Mutating a nanobody against a bacterial biotin carboxyl carrier protein

The target is the biotin carboxyl carrier protein subunit of a bacterial acetyl-CoA carboxylase: MSIEIESPMPGTVQEIFVTVGDRLDADEQIIVLEAMKMEHSIFTPAEGVVTDVLVEEDQKVEARQVLVLLESPE

The starting binder is a nanobody of 116 residues: EVQLVESGGGLVQAGGSLRLFCAASGFTVSDYATAWLRQAPGKRREWVALILSDGDTFYADSVKDRFTISRDNAKNTVSLQMNSLKPEDTAIYFCARHSRRIETLWGQGTQVTVSS

Predicted complex (target, then binder):
């Protein structure tokens, strides 16, 4: 099952903790965004393997922009 | 000198098959995750298939059951068998090495063209 992990708000990617091929548990931190001078952590909603990372550090993103793709075992 | 070199691309009719190769030098391919990606003209790069260091494989829905990724550790290569090719599969195909905290290494790509 393919899962798209989206940004909840506009912001700037501060740090990316994952790369393609990483196996993640549910609720693992994947990205920190900066928005309104605050850090916002983005977590996976489910376990899976990272199949693509669509953003880079220091990149500006919009709300609902896809950041990471996961493949879940279903 | 660390590099990936793709080969095996070409022109093929719809319904045909083609096998791509990704030759690694300067590192052991089985130590890393290796992905195939593709980029059609005017479109973003999209992932196609992934093989992990432990051998597990994953596929994008658009290619599932038609493409097979595999690794030959003796030849230090990763390959992509592409069956039942469609015009929509036309793209430049890249292989990439992924690892935690190391920059992704990309090949230069190989063109696949599927005619109807």
């Amino acid at each position: 099952m393919s899962i798209e992990i989206e940004s909840p708000m506009p912001g700037t990617v501060q740090e990316i903790f994952v790369t393609v091929g990483d196996r993640l548990d549910a609720d693992e931190q994947i990205i920190v965004l900066e928005a309104m001078k605050m850090e916002h952590s983005i977590f996976t909603p489910a376990e899976g393997v990272v199949t693509d990372v669509l953003v880079e550090e220091d990149q500006k993103v919009e709300a609902r922009q896809v950041l990471v793709l996961l493949e879940s075992p279903e | 000198e660390v590099q990936l070199v793709e080969s095996g691309g070409g022109l093929v009719q719809a319904g045909g098959s083609l096998r791509l190769f990704c030759a690694a030098s300067g590192f052991t391919v089985s130590d890393y995750a290796t992905a195939w990606l593709r980029q059609a003209p005017g479109k973003r790069r999209e992932w196609v298939a992934l093989i992990l260091s432990d051998g597990d494989t994953f596929y994008a829905d658009s290619v599932k059951d038609r493409f097979t990724i595999s690794r030959d550790n003796a030849k230090n290569t990763v390959s992509l068998q592409m069956n039942s090719l469609k015009p929509e599969d036309t793209a430049i195909y890249f292989c990439a090495r992924h690892s935690r905290r190391i920059e992704t290494l990309w090949g230069q790509g190989t063109q696949v063209t599927v005619s109807s």

Residues are numbered sequentially along each chain, without an antibody scheme. The site has a largely nonpolar centre, formed by target V20, G21, V49 and T51, with the charged D22, R23, D52 and E71 around it. The nanobody covers the centre with framework W47, CDR2 residues L50, L52 and F58, and CDR3 residue H98. Its D54 and D56 form salt bridges with target R23, and its R100 pairs with target D22.

All structures and outcomes here are computed predictions, not measurements. Each round mutates the best nanobody so far, called the parent, and is compared with it.

The first round combines T34→V in CDR1 with F58→Y in CDR2. T34 has no stable contact with the target, while F58 lies against target V49 and E71. The pair ranks better and becomes the parent. V34 still makes no lasting contact, whereas Y58 keeps the ring's packing and adds a hydrogen bond to target R23. The hydroxyl may suit this polar edge, but the bond does not persist in later models, and V34 could also contribute.

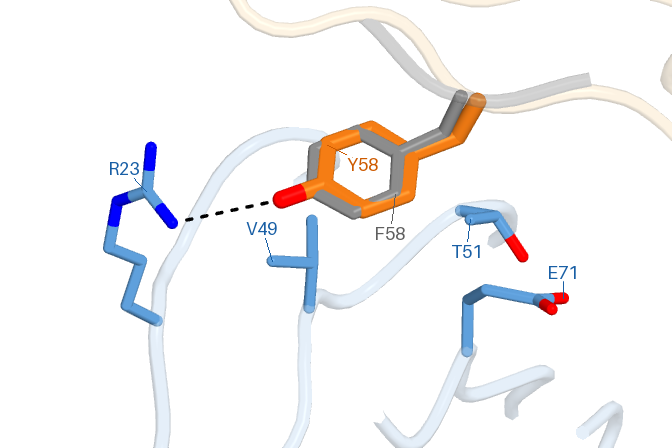
F58→Y beside target R23, V49, T51 and E71, with the old side chain in gray, the new one in orange and target residues in blue. These views use one predicted model apiece and draw its polar contacts as dashes; the text goes by what most predictions agree on, which may be fewer bonds.

Next comes R100→Q in CDR3, where the parent's arginine rests on target T19 and forms the salt bridge with D22. The mutation is predicted to impair binding severely, and the nanobody can no longer be placed reliably on the target. Glutamine can donate hydrogen bonds but has no charge, so loss of the ion pair is the likely cause.

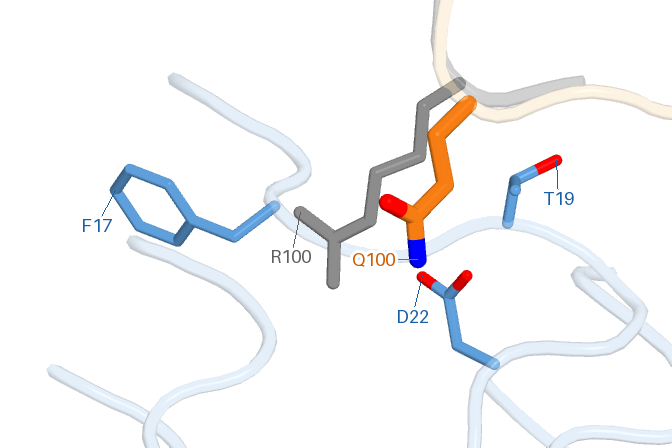
R100→Q, overlaid on the parent's pose, with target F17, T19 and D22.

E103→P changes a CDR3 residue that makes no sustained contact with the target. It scores far below the parent, with no dependable binding mode. Contacts do not explain this, though proline restricts the backbone and may distort the loop carrying the nanobody's H98 and R100.

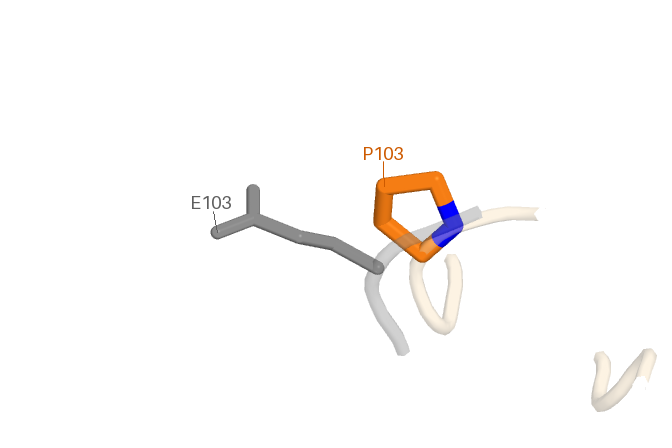
E103→P, with no target residue near enough to draw.

Round four tests L50→F, at a CDR2 leucine that sits against target V20 and T51. The calculation strongly disfavors it and settles on no convincing complex. Phenylalanine is still hydrophobic, so the trouble is probably fitting a larger, rigid ring into the middle of the interface.

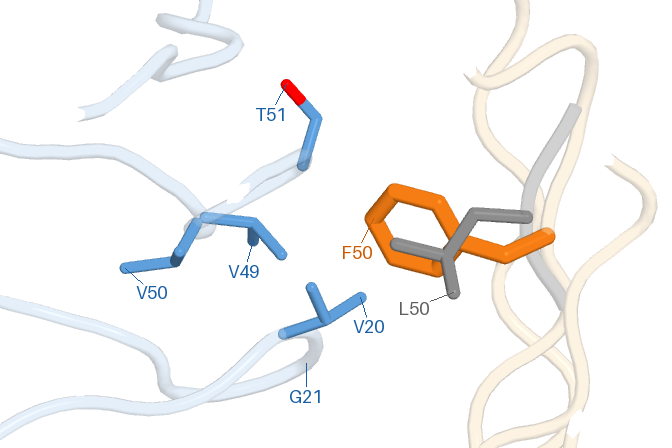
L50→F among target V20, G21, V49, V50 and T51.

L50→V puts a smaller side chain at the same contact with target V20 and T51. This also ranks far worse, and its placement is uncertain. Valine is shorter and branches closer to the backbone, so it may fail to reach the surface that leucine covers. Together, the two substitutions suggest that shape matters here as well as hydrophobicity.

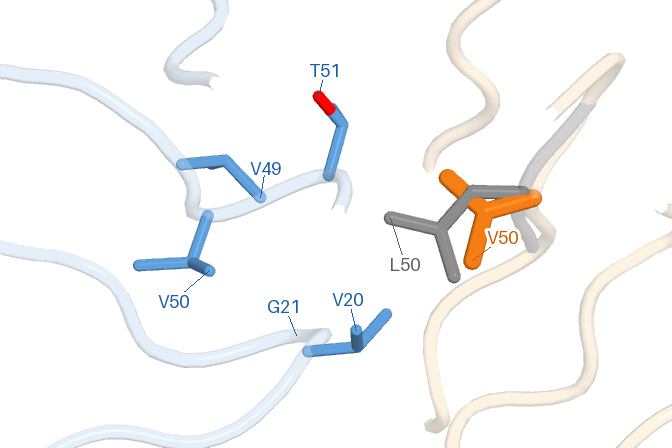
L50→V, superimposed on the parent's pose, with target V20, G21, V49, V50 and T51.

S99→G removes a CDR3 side chain from a position that only grazes target T19. The mutation is predicted to improve binding and is carried forward. Glycine has the same marginal contact, so no new interaction accounts for the gain. It may relieve crowding or allow a backbone conformation that suits its neighbours, H98 and R100.

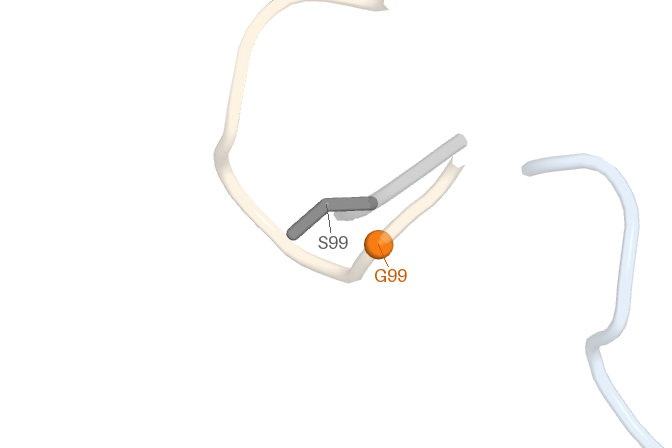
S99→G, with no target residue within drawing range.

Round seven pairs L50→Y with G99→A, changing the leucine on target V20 and T51 and the glycine that skims T19. The variant scores far below the new parent and has no well-defined pose. Tyrosine plausibly meets the same steric problem as phenylalanine, although the effect of alanine cannot be separated from it.

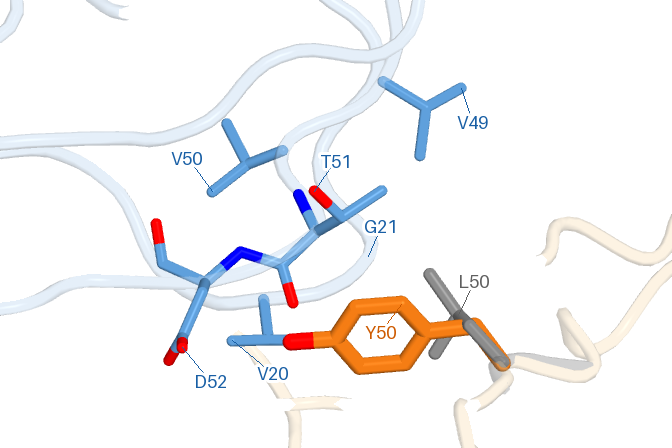
L50→Y, overlaid on the parent's pose, with target V20, G21, V49, V50, T51 and D52.

L52→Y alters the CDR2 leucine that covers target G21 and V49. It is predicted to diminish binding sharply, leaving the orientation of the nanobody unresolved. A glycine on the target lets a partner approach its backbone closely, and a long phenolic side chain may not fit where leucine does.

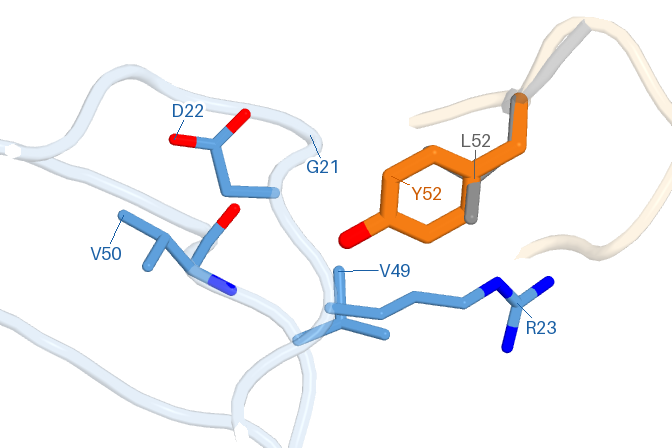
L52→Y, placed in the parent's pose, with target G21, D22, R23, V49 and V50.

G99→I is then tried alone, at the glycine lightly touching target T19. It ranks much worse. Isoleucine makes no more of that contact, and the nanobody shifts on the target. A bulky, β-branched residue probably forces the loop into a different shape, which fits the earlier preference for glycine over serine.

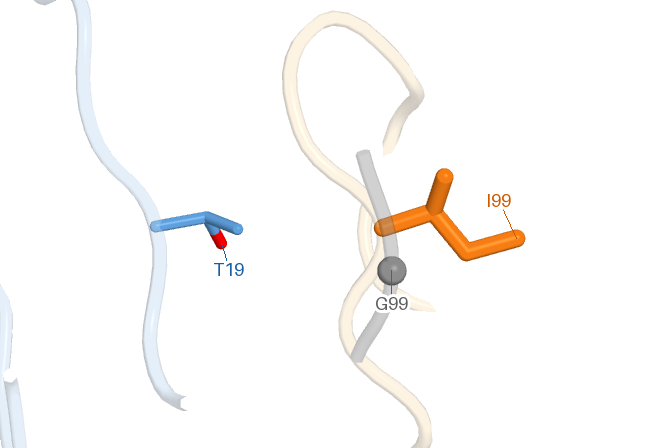
G99→I next to target T19.

Round ten combines Y59→L in CDR2 with G99→T. The original residues have only glancing contacts, with target E71 and T19 respectively. The pair is heavily disfavored by the calculation. L59 has no steady contact, and T99 still just brushes T19. Threonine is β-branched like isoleucine and may strain the loop similarly, but losing the tyrosine could matter too.

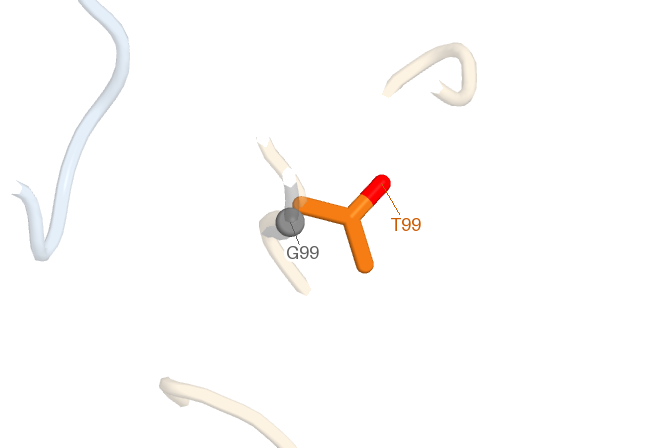
G99→T, with no target residue close enough to show.

D56→E and Y58→G come together, at an aspartate paired with target R23 and a tyrosine lying on V49 and E71. The variant falls far below the parent in rank, and no reliable complex emerges. Glutamate keeps the charge while glycine removes the whole ring, so lost packing is the likelier cause, though neither mutation is tested alone.

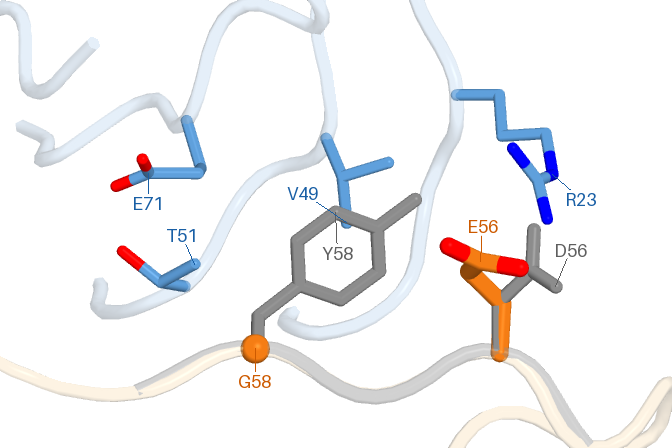
Y58→G and D56→E, overlaid on the parent's pose, with target R23, V49, T51 and E71.

L52→D with D54→Q changes both the leucine over target G21 and V49 and an aspartate bridging to R23. Binding is predicted to be greatly impaired, and the pose is indeterminate. In effect, a negative charge moves from beside an arginine onto a nonpolar patch, where shedding its water would be costly. Either half of that exchange could be responsible.

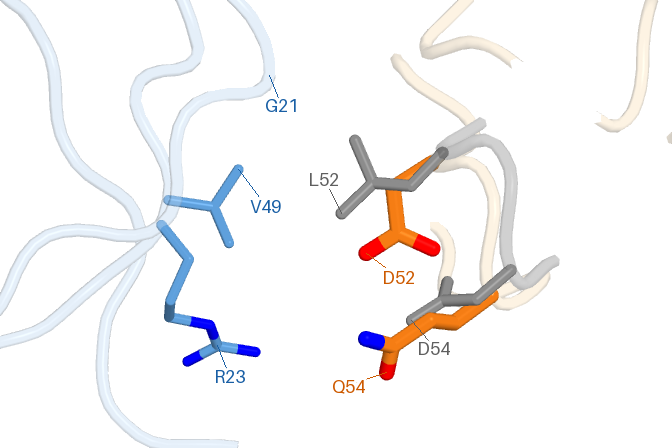
L52→D and D54→Q near target G21, R23 and V49.

Round thirteen makes A33→N in CDR1 along with L50→K. A33 sits at the fringe of target V20 and G21, and L50 presses against V20 and T51. This variant ranks far worse, without a trustworthy placement. Burying a lysine charge at the centre is a plausible reason, and the larger asparagine may add crowding.

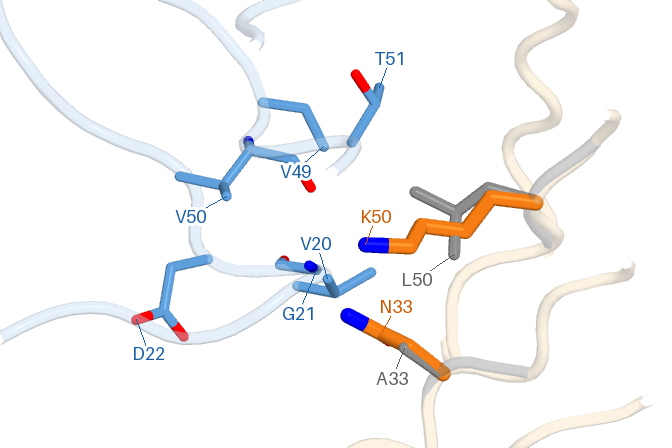
L50→K and A33→N, superimposed on the parent's pose, with target V20, G21, D22, V49, V50 and T51.

D56→Y and Y59→H replace a salt-bridge partner of target R23 and the tyrosine that just reaches E71. The pair scores below the parent, a clear loss though milder than the preceding ones. Y56 only brushes R23, and H59 makes no consistent contact. The cost could come from the missing charge, the added bulk or the change at 59.

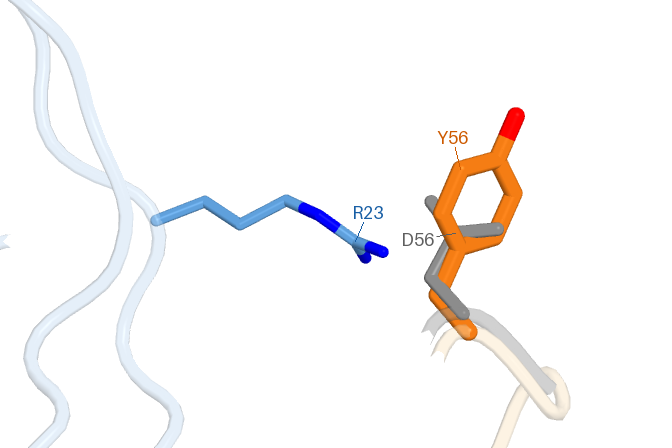
D56→Y beside target R23.

Round fifteen introduces two tryptophans, L52→W and Y58→W, where the leucine covers target G21 and V49 and the tyrosine lies along target V49 and E71. The pair is predicted to diminish binding greatly, and the nanobody finds no settled position on the target. Both positions meet the same valine, so two indole rings may crowd each other there. Since tyrosine at 52 already ranks far worse on its own, the extra bulk at that position may be enough, and the effect of W58 remains unknown.

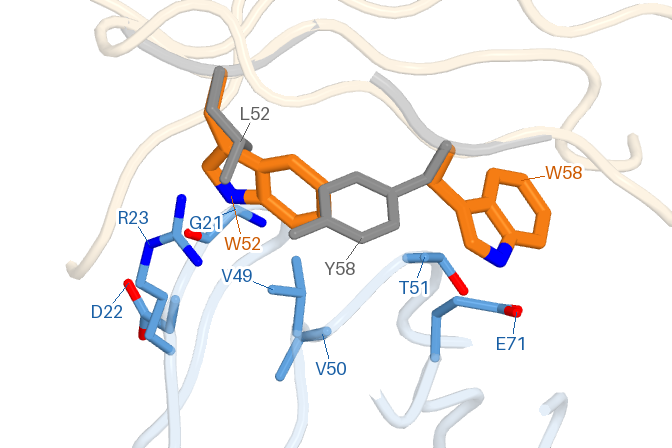
Y58→W and L52→W, overlaid on the parent's pose, with target G21, D22, R23, V49, V50, T51 and E71.

Round sixteen combines D56→A with H98→Y, at the aspartate paired with target R23 and the CDR3 histidine resting on V20. The combination is predicted to boost binding and becomes the parent. A56 scarcely contacts R23, while Y98 keeps the packing on V20. The larger ring may cover that valine better, and the salt bridge from 56 appears dispensable here, perhaps because the nanobody's D54 still engages the arginine. Neither mutation can be given the credit alone.

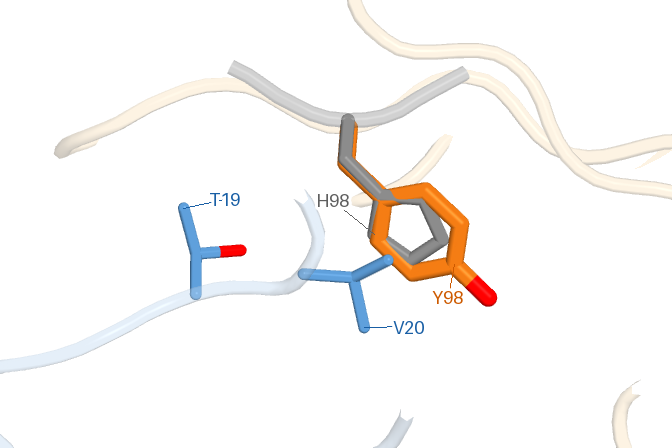
H98→Y with target T19 and V20.

Y98→H with R100→N restores histidine over target V20 and replaces the arginine that pairs with D22. The calculation strongly disfavors this variant. H98 still lies against V20, but N100 makes no salt bridge and only skims target T19. The reversion may cost something, while the lost charge echoes R100→Q and again points to the importance of that ion pair.

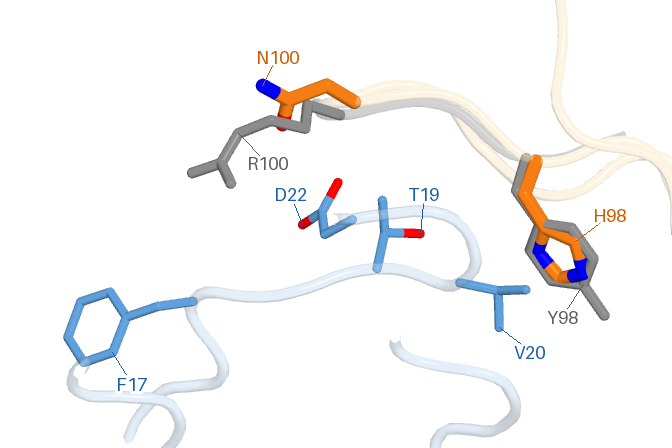
Y98→H and R100→N with target F17, T19, V20 and D22.

D54→F replaces the aspartate that forms the parent's salt bridge to target R23. It ranks far worse. F54 finds no stable contact, and the nanobody's L50 also loses its packing on target T51. With alanine already at 56, the mutation leaves R23 without either acidic partner, which may loosen the seating of CDR2 as a whole.

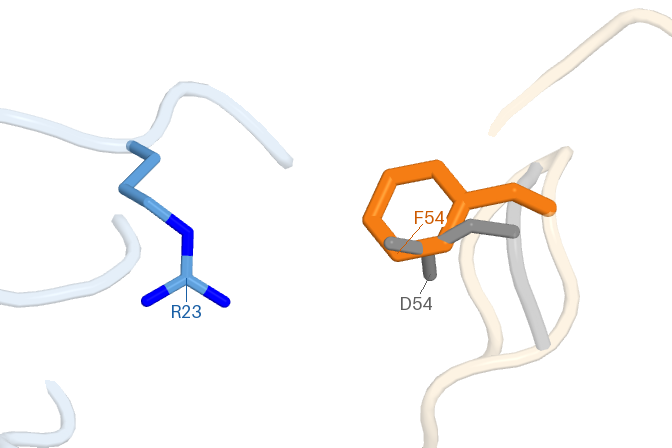
D54→F beside target R23.

The best design is the one from round sixteen, which carries T34→V, D56→A, F58→Y, H98→Y and S99→G and ranks far better than the start.

Its sequence is: EVQLVESGGGLVQAGGSLRLFCAASGFTVSDYAVAWLRQAPGKRREWVALILSDGATYYADSVKDRFTISRDNAKNTVSLQMNSLKPEDTAIYFCARYGRRIETLWGQGTQVTVSS

Its interface is modelled with confidence. W47 lies on target T51 and D52, L50 on V20 and T51, L52 on G21 and V49, Y58 on V49 and E71, and Y98 on V20. D54 and R100 form salt bridges with target R23 and D22 respectively.

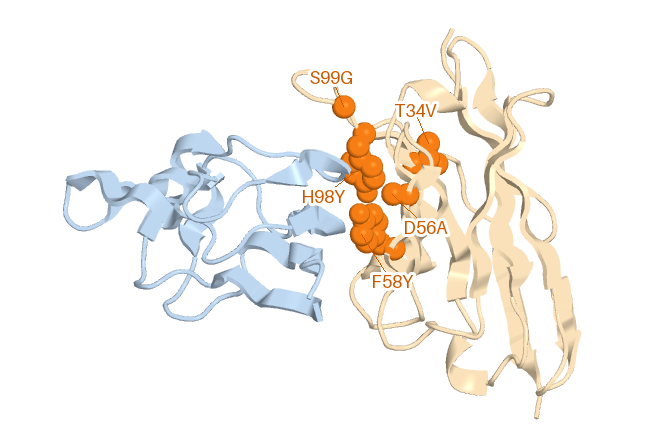
The final complex, with the target in pale blue, the binder in pale orange and side chains that differ from the start as orange spheres.

The predictions favor a binder that covers the target's nonpolar centre with leucines at 50 and 52 and flanks them with aromatic rings at 58 and 98, alongside W47, which is never varied. They also favor complementary charges for target R23 and D22, supplied by aspartate at 54 and arginine at 100. Glycine is preferred at 99, and 56 can be alanine, at least with tyrosine at 98. They argue against resizing or charging either leucine, neutralizing 54 or 100, putting a β-branched residue at 99 or a proline at 103, and probably against removing the ring at 58.